# A nanobody interface on a YCII-related domain

The target was a YCII-related domain-containing protein, and the sequence used may represent just one domain of it. The site in question combined helices, strands and the loops between them. All structures and binding effects described here were predicted by computation, and none was measured.

Target sequence: MKKTFFMKLIPPRSTFAHDMTDAEKAIMQEHIFYWKVLIQKGICITFGPVLDPAGVYGVAIVRIDDESQLAAIEANDPSVKHGVNKFESFPMIATFE

Starting nanobody (VHH): EVQLVESGGGLVEAGGSLRLSCVASGLTDSIVMMAWFRQVPGQEREFVSHIIVIGDRTYYADSVKGRFTISRDNAKNAMYLQMNELKPDDTAVYYCAAYVYDEGQVFGGGFLVFWGQGTQVTVSS

The predicted pose of the binder on its target:
């Protein structure tokens, strides 16, 4: 049975959406492509920026077979690999149609 | 595309007030966030304030908190910055920015950002 996880992508600073460096922008382009592939594979159900006025952060909802797959998804995100962003992720009880 | 035109800058004595306006045109329904930045020649642009279009929730840089108020008028496609208790250190070119997100953007990625041409604010001592 597949399990649902809420994944919060935490930027390095609250102003990240406003002040990315060129290096950070390049890493985030790799990050964008990585998540587009996960959408196409049906692993990621939905994702996008959360417009929190105290700081924009990312969110993704994934459905996977177990928690070991989650660790791999997090570790392989280019923004995590390059030390730009971090994940805080939690199991989620989700309702689907 | 989004075009932005700032207005309302000028010369004011310390302790005085100014109200900046930013009028958006073009594909304005796609704007999700707007912001004010300022820049002193030879320095990087400094974040001043932003407003989230849904719910009009606001955030301020520490240097302006309590003195500046950002607001929007959706019917006029306009954003405002009310600047009170102005100090000489507030002297800068003020820029309006609009942030557009489309379905092709992915989480944690950048926005398409559109900038105005800037309006000068000068605070004399």

Residues are numbered sequentially along each chain, not by an antibody scheme. Every edit was made in the nanobody, and each trial was built on and compared with the best design so far, called the baseline.

## CDR2 and the CDR3 loop

Trial 1 was p.Tyr59Trp in CDR2. The starting design had no confidently predicted pose, so no contacts could be assigned to Tyr59. The variant was superior by the score and became the baseline. Trp59 lay against Pro53 and Ala54 in a target loop. Proline rings stack well on aromatic faces, and the broader indole probably gave this loop a better surface to rest on.

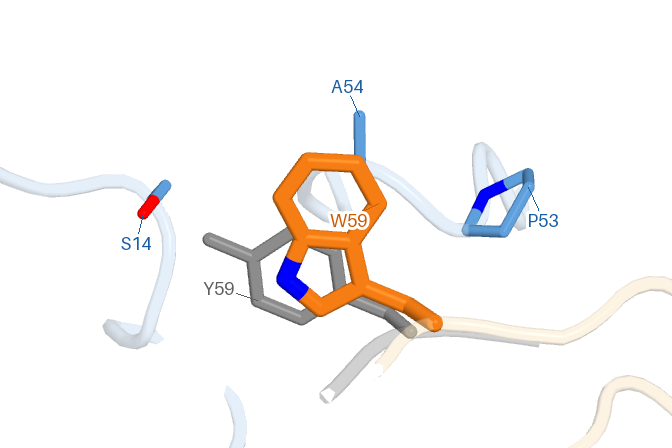
The p.Tyr59Trp edit beside target Ser14, Pro53 and Ala54, with the old side chain in gray, the new one in orange and target residues in blue. Throughout, dashed lines are the polar contacts of just the one model drawn; the description keeps to bonds found in a majority of the models.

Trial 2, p.Phe107Tyr, added a hydroxyl to a CDR3 ring that only grazed target Ile32. The result was about level by the score, and the edit was not kept. Tyr107 brushed target Gln29 instead. Neither ring engaged the helix much, which likely left the hydroxyl little to contribute.

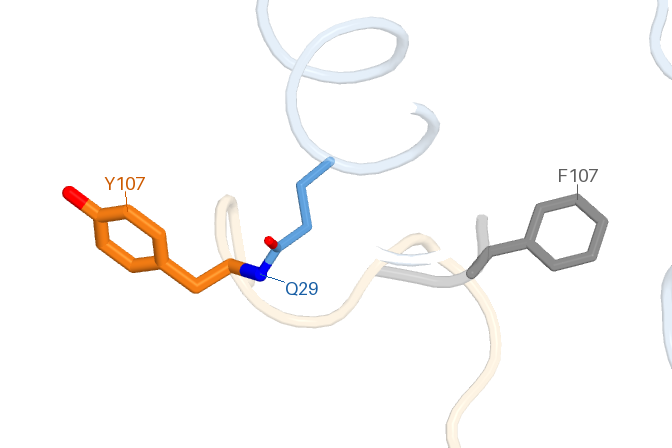
The p.Phe107Tyr edit near target Gln29, with the old binder superimposed on the new pose.

Trial 3 combined p.Arg57Ser/p.Gly104Asp. In CDR2, Arg57 had rested on target Pro53, while Gly104 in CDR3 had scarcely reached target Lys36. By the score the pair was superior, and both edits were carried forward. Ser57 kept the proline contact with a much shorter side chain, and Asp104 formed a salt bridge with Lys36. That charge pairing is an appealing explanation, though the two edits were never tested apart.

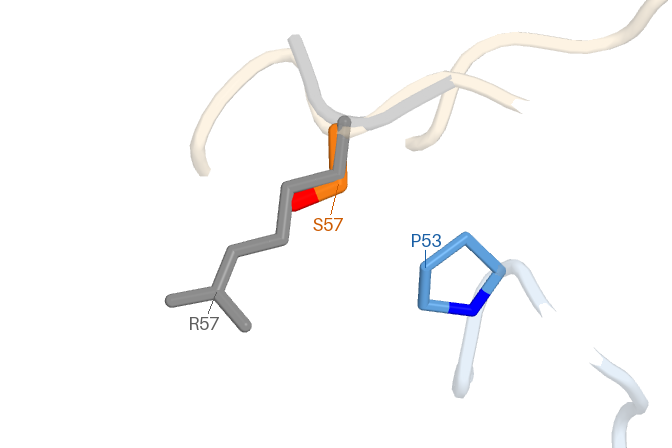
The p.Arg57Ser edit next to target Pro53.

## CDR3 between the target's helices and strands

In trial 4, p.Gly110Trp replaced a glycine that made only a glancing contact with target Ile32. This design was far superior by the score and took over as the baseline. Trp110 packed against target Phe16, Ala17, Met20, Met28, Pro49, Val56 and Tyr57. Nearby, binder Gln105 gained a backbone hydrogen bond to target Gln29 and packing on Ile32, while binder Val106 lost its contact with Gln29. The indole appeared to fill a largely hydrophobic pocket that glycine had left empty, burying nonpolar surface from helix, strand and loop at once.

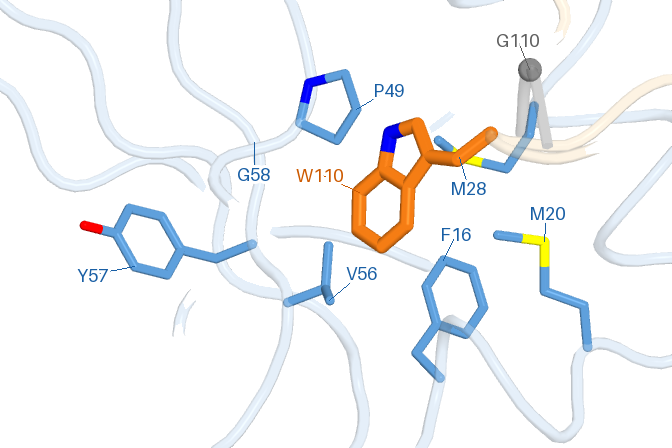
The p.Gly110Trp edit among target Phe16, Met20, Met28, Pro49, Val56, Tyr57 and Gly58.

Trial 5 changed the two preceding glycines, p.Gly108Ser/p.Gly109Arg. Both had lightly touched target Lys25 and Gln29, and Gly109 had also skimmed Met20, Met28 and Ile32. The pair proved inferior by the score and was dropped. Ser108 packed on Gln29 and Ile32, but Arg109 barely met them. Binder Gln105 moved its backbone hydrogen bond from Gln29 to target Lys36, which it also packed against, and binder Glu103 lost its own backbone bond to that lysine. The added side chains may have forced a closely fitted loop to rearrange, with either edit possibly responsible.

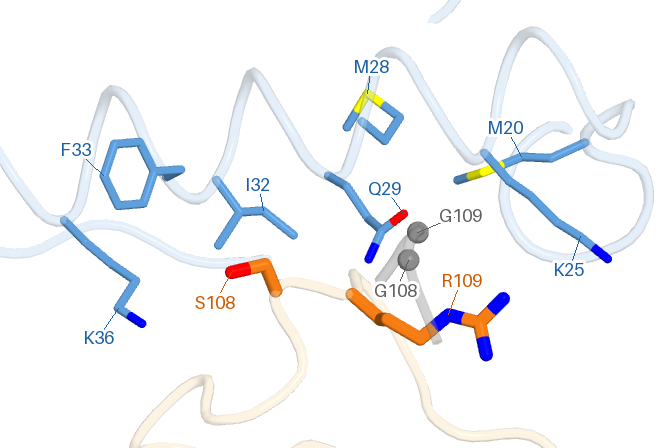
The p.Gly108Ser/p.Gly109Arg edits along target Met20, Lys25, Met28, Gln29, Ile32, Phe33 and Lys36.

## The target's loop and pocket

Trial 6 was p.His50Leu/p.Trp110Ile. Binder His50, in CDR2, had packed on target His18 and Pro53, hydrogen bonding to the former and to the backbone of the latter. Trp110 had occupied the hydrophobic pocket. The variant came out far inferior by the score and was discarded. The pose shifted, leaving Leu50 on Pro53 alone and Ile110 on target Met20, Met28 and Ile32. Binder framework residue Phe47 lost His18, and binder Gln105 lost its bond to Gln29. Leucine cannot make histidine's side-chain hydrogen bonds, and isoleucine is much smaller than tryptophan, so both edits plausibly contributed.

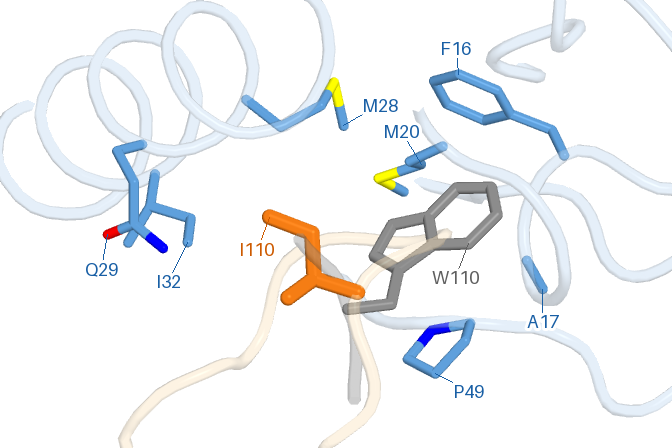
The p.Trp110Ile edit with target Phe16, Ala17, Met20, Met28, Gln29, Ile32 and Pro49.

Trial 7 paired p.Ile52Leu/p.Tyr101Ile. Ile52 in CDR2 had sat against target Leu51 and Pro53, and Tyr101 in CDR3 against target Pro49. By the score this was far inferior, so the baseline stood. No confident pose remained, and there were therefore no new contacts to explain the result. Altered branching at 52 or the missing ring at 101 could have spoiled the fit, but the trial could not separate them.

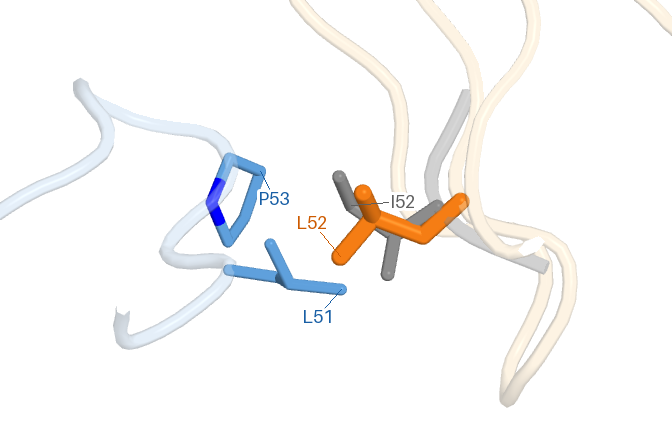
The p.Ile52Leu edit beside target Leu51 and Pro53.

Trial 8, p.Trp110Phe, put a smaller aromatic in place of the indole that spanned the pocket from target Phe16 to Tyr57. It was inferior by the score and was not retained. In a shifted pose, Phe110 packed only on target Met20 and Lys25. Binder His50 lost its packing on Pro53, and binder Gln105 let go of Gln29 and Ile32. Aromatic character alone was apparently insufficient, and the pocket seemed to need tryptophan's size and shape.

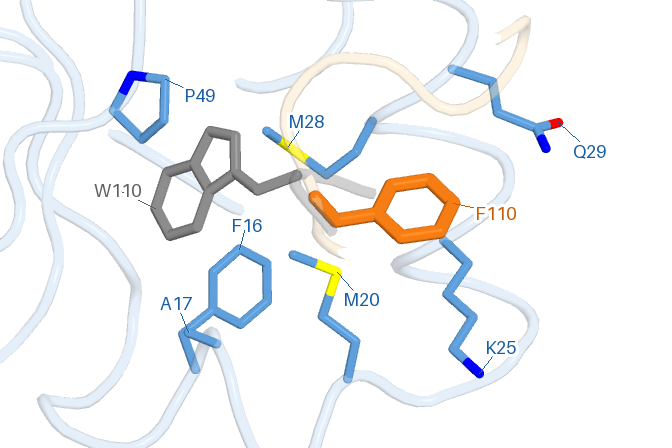
The p.Trp110Phe edit amid target Phe16, Ala17, Met20, Lys25, Met28, Gln29 and Pro49.

## The helix face from Lys25 to Lys36

Trial 9 introduced p.Gln105Lys/p.Phe107Asp. Gln105 had held a backbone hydrogen bond to target Gln29 and packed on Ile32, whereas Phe107 by then had no consistent partner. The combination was superior by the score and became the new baseline. Lys105 made no stable target contact, but Asp107 took up a backbone hydrogen bond to Gln29. Binder Val106 now packed on Gln29 and Ile32, and binder Glu103 on Lys36. The loop seemed to have settled more favorably along the helix, an effect that could not be credited to either edit alone.

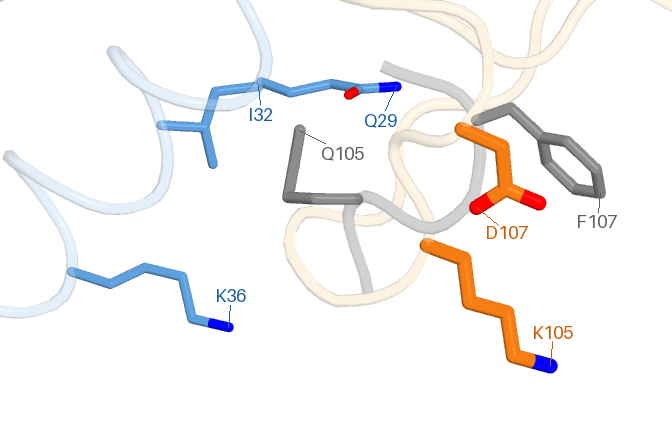
The p.Gln105Lys/p.Phe107Asp edits opposite target Gln29, Ile32 and Lys36.

Trial 10 was p.Gly109Glu, at a glycine just touching target Lys25, Met28, Gln29 and Ile32. The outcome was far inferior by the score, and the glycine stayed. Glu109 did pack on Lys25 and form a salt bridge with it, and Trp110 picked up target Pro11. However, binder Asp104 lost its salt bridge to Lys36, Glu103 its packing there, and Val106 its packing on Ile32. One new ion pair thus came at the expense of the grip farther along the helix. Since the variant carrying arginine here had also suffered, the likely requirement was glycine's small size or backbone freedom, rather than a particular charge.

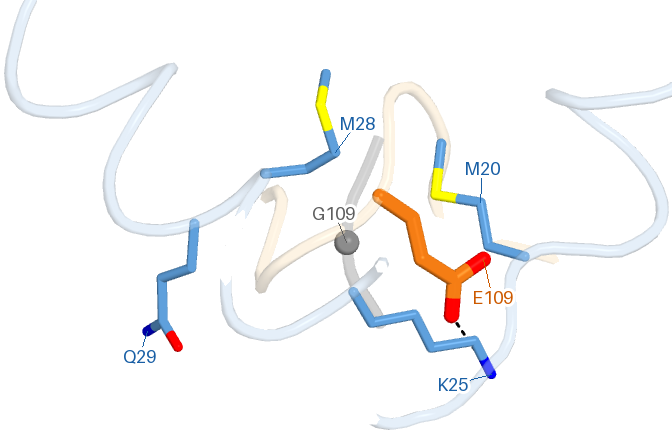
The p.Gly109Glu edit facing target Met20, Lys25, Met28 and Gln29.

## Positions around Pro53 and the pocket

In trial 11, p.Thr58Tyr enlarged a CDR2 residue that hardly touched target Pro53. The score was essentially unchanged, and threonine was kept. Tyr58 made the same faint contact, suggesting that this side chain pointed mostly away from the target.

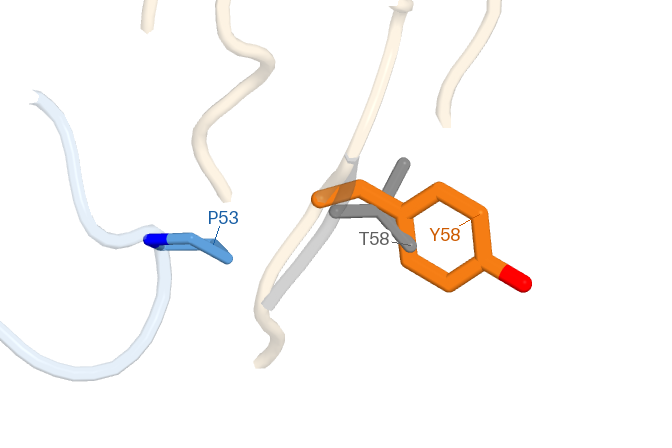
The p.Thr58Tyr edit near target Pro53.

Trial 12, p.Trp110Pro, replaced the residue that contacted target Phe16, Met28, Pro49 and the rest of the pocket. It ranked inferior by the score and was set aside. Pro110 reached only Met20, and binder Glu103 lost its packing on Lys36. Proline's compact ring probably left most of the pocket vacant, and it may also have constrained the loop backbone.

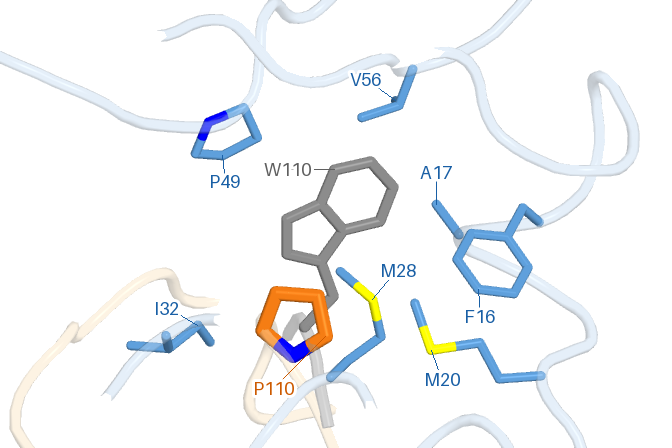
The p.Trp110Pro edit with target Phe16, Ala17, Met20, Met28, Ile32, Pro49 and Val56.

Trial 13 joined p.Thr58Met/p.Trp110Ser, changing both the marginal neighbor of target Pro53 and the pocket-filling tryptophan. This variant was far inferior by the score, and neither edit was kept. Met58 still scarcely met Pro53, Ser110 merely grazed target Ile32, and binder Asp107 lost its backbone bond to Gln29. A small polar residue in a greasy pocket was the likelier cause, given the other results at 110, although methionine was not tested alone.

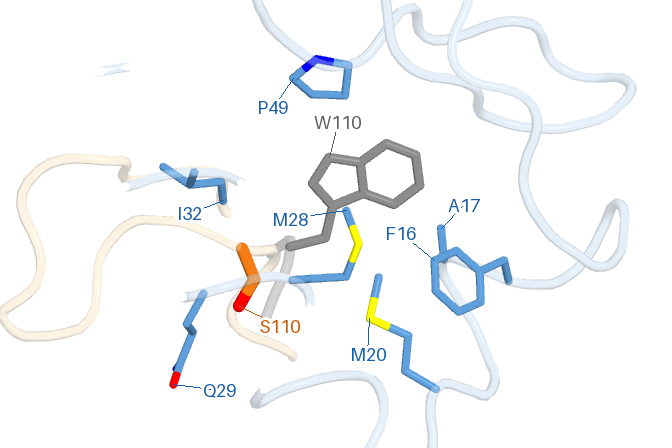
The p.Trp110Ser edit with target Phe16, Ala17, Met20, Met28, Gln29, Ile32 and Pro49.

## CDR1 and the neighbors of Trp110

Trial 14 was p.Met33Phe/p.Trp59Thr. Met33 in CDR1 had packed on target His18 and Val56, and Trp59 on target Pro53 and Ala54. Inferior by the score, the pair was not adopted. Phe33 kept His18 but traded Val56 for target Leu51, while Thr59 replaced the indole's packing with a hydrogen bond to the Pro53 backbone. Losing the broad ring would fit the lesson of trial 1, but the stiffer side chain at 33 may have mattered too.

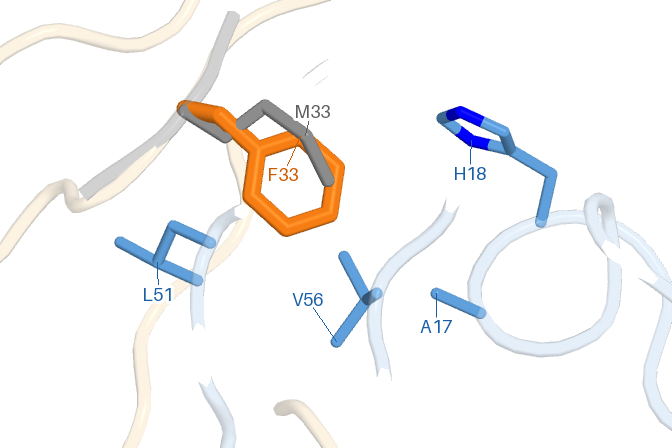
The p.Met33Phe edit among target Ala17, His18, Leu51 and Val56.

Trial 15, p.Gly108Glu, placed an acid where glycine had lightly brushed target Lys25 and Gln29. By the score it was roughly equivalent, and the baseline was unchanged. Glu108 touched the same residues just as lightly, with no salt bridge. Position 108 evidently had room for a side chain, which hinted that Arg109 had been the larger problem in trial 5.

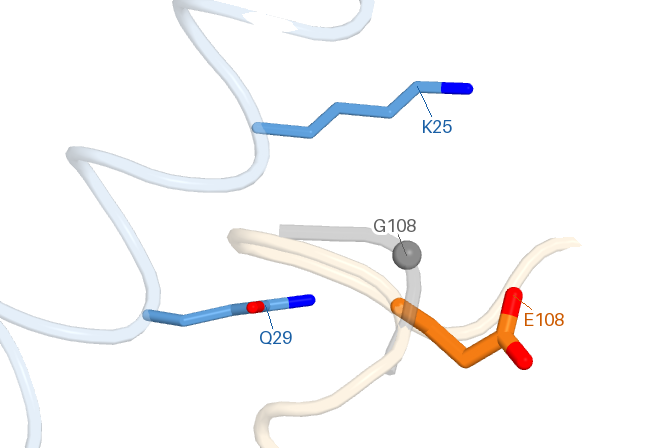
The p.Gly108Glu edit near target Lys25 and Gln29.

Trial 16 was p.Phe111Leu, at a CDR3 ring packed against target Ala17, Pro49, Leu51 and Val56. The edit was far inferior by the score and was rejected. Leu111 retained only a slight touch on Ala17. Its neighbor Trp110 lost Ala17 and gained target Pro11 and Gly58. The phenyl ring probably both covered its own hydrophobic patch and helped position the tryptophan, and leucine appeared to do neither well.

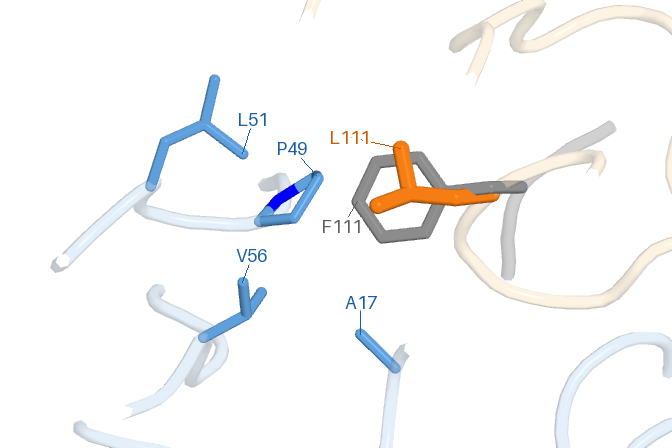
The p.Phe111Leu edit beside target Ala17, Pro49, Leu51 and Val56.

## The interface as a whole

The best design was the one from trial 9, carrying p.Arg57Ser/p.Tyr59Trp/p.Gly104Asp/p.Gln105Lys/p.Phe107Asp/p.Gly110Trp. It was far superior to the start by the score, and its interface was confidently predicted.

Final nanobody: EVQLVESGGGLVEAGGSLRLSCVASGLTDSIVMMAWFRQVPGQEREFVSHIIVIGDSTWYADSVKGRFTISRDNAKNAMYLQMNELKPDDTAVYYCAAYVYDEDKVDGGWFLVFWGQGTQVTVSS

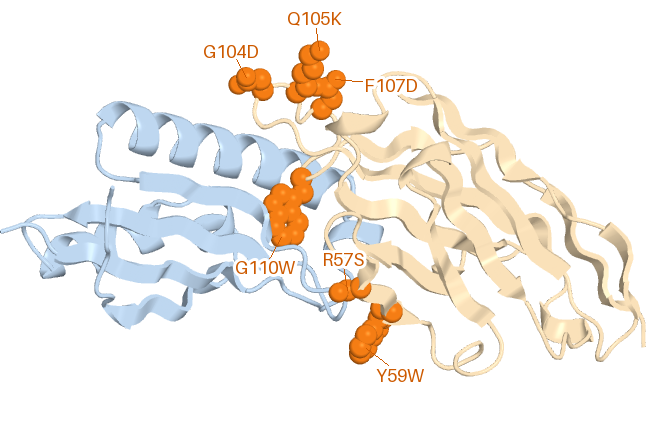
The whole final complex, with the target in pale blue, the binder in pale orange and side chains that differ from the start as orange spheres.

Above all, the predictions favored two adjacent aromatics in CDR3. Binder Trp110 filled the pocket bounded by target Phe16, Met20, Met28 and Tyr57, and binder Phe111 covered the adjoining patch at Pro49, Leu51 and Val56. Every replacement tried for either residue was predicted to weaken binding.

At the target's Leu51 to Ala54 loop, the models favored a broad ring at binder position 59, alongside Ile52 and the hydrogen-bonding His50. Target His18 was enclosed by binder Met33, Phe37, Phe47, His50 and Tyr99, the last two supplying hydrogen bonds. Binder Met33, His50, Ile52 and Tyr101 were changed only in paired edits, so the case for keeping each was less certain.

Along the helix, the favored arrangement had an acid at binder position 104 facing target Lys36, binder Val106 against Ile32, backbone hydrogen bonds from binder 106 and 107 to Gln29, and glycine at 109. Binder positions 58 and 108 tolerated the single edits tried but gained nothing. The predictions argued against shrinking the aromatic anchors, and against adding a side chain at 109, even one that made a salt bridge of its own.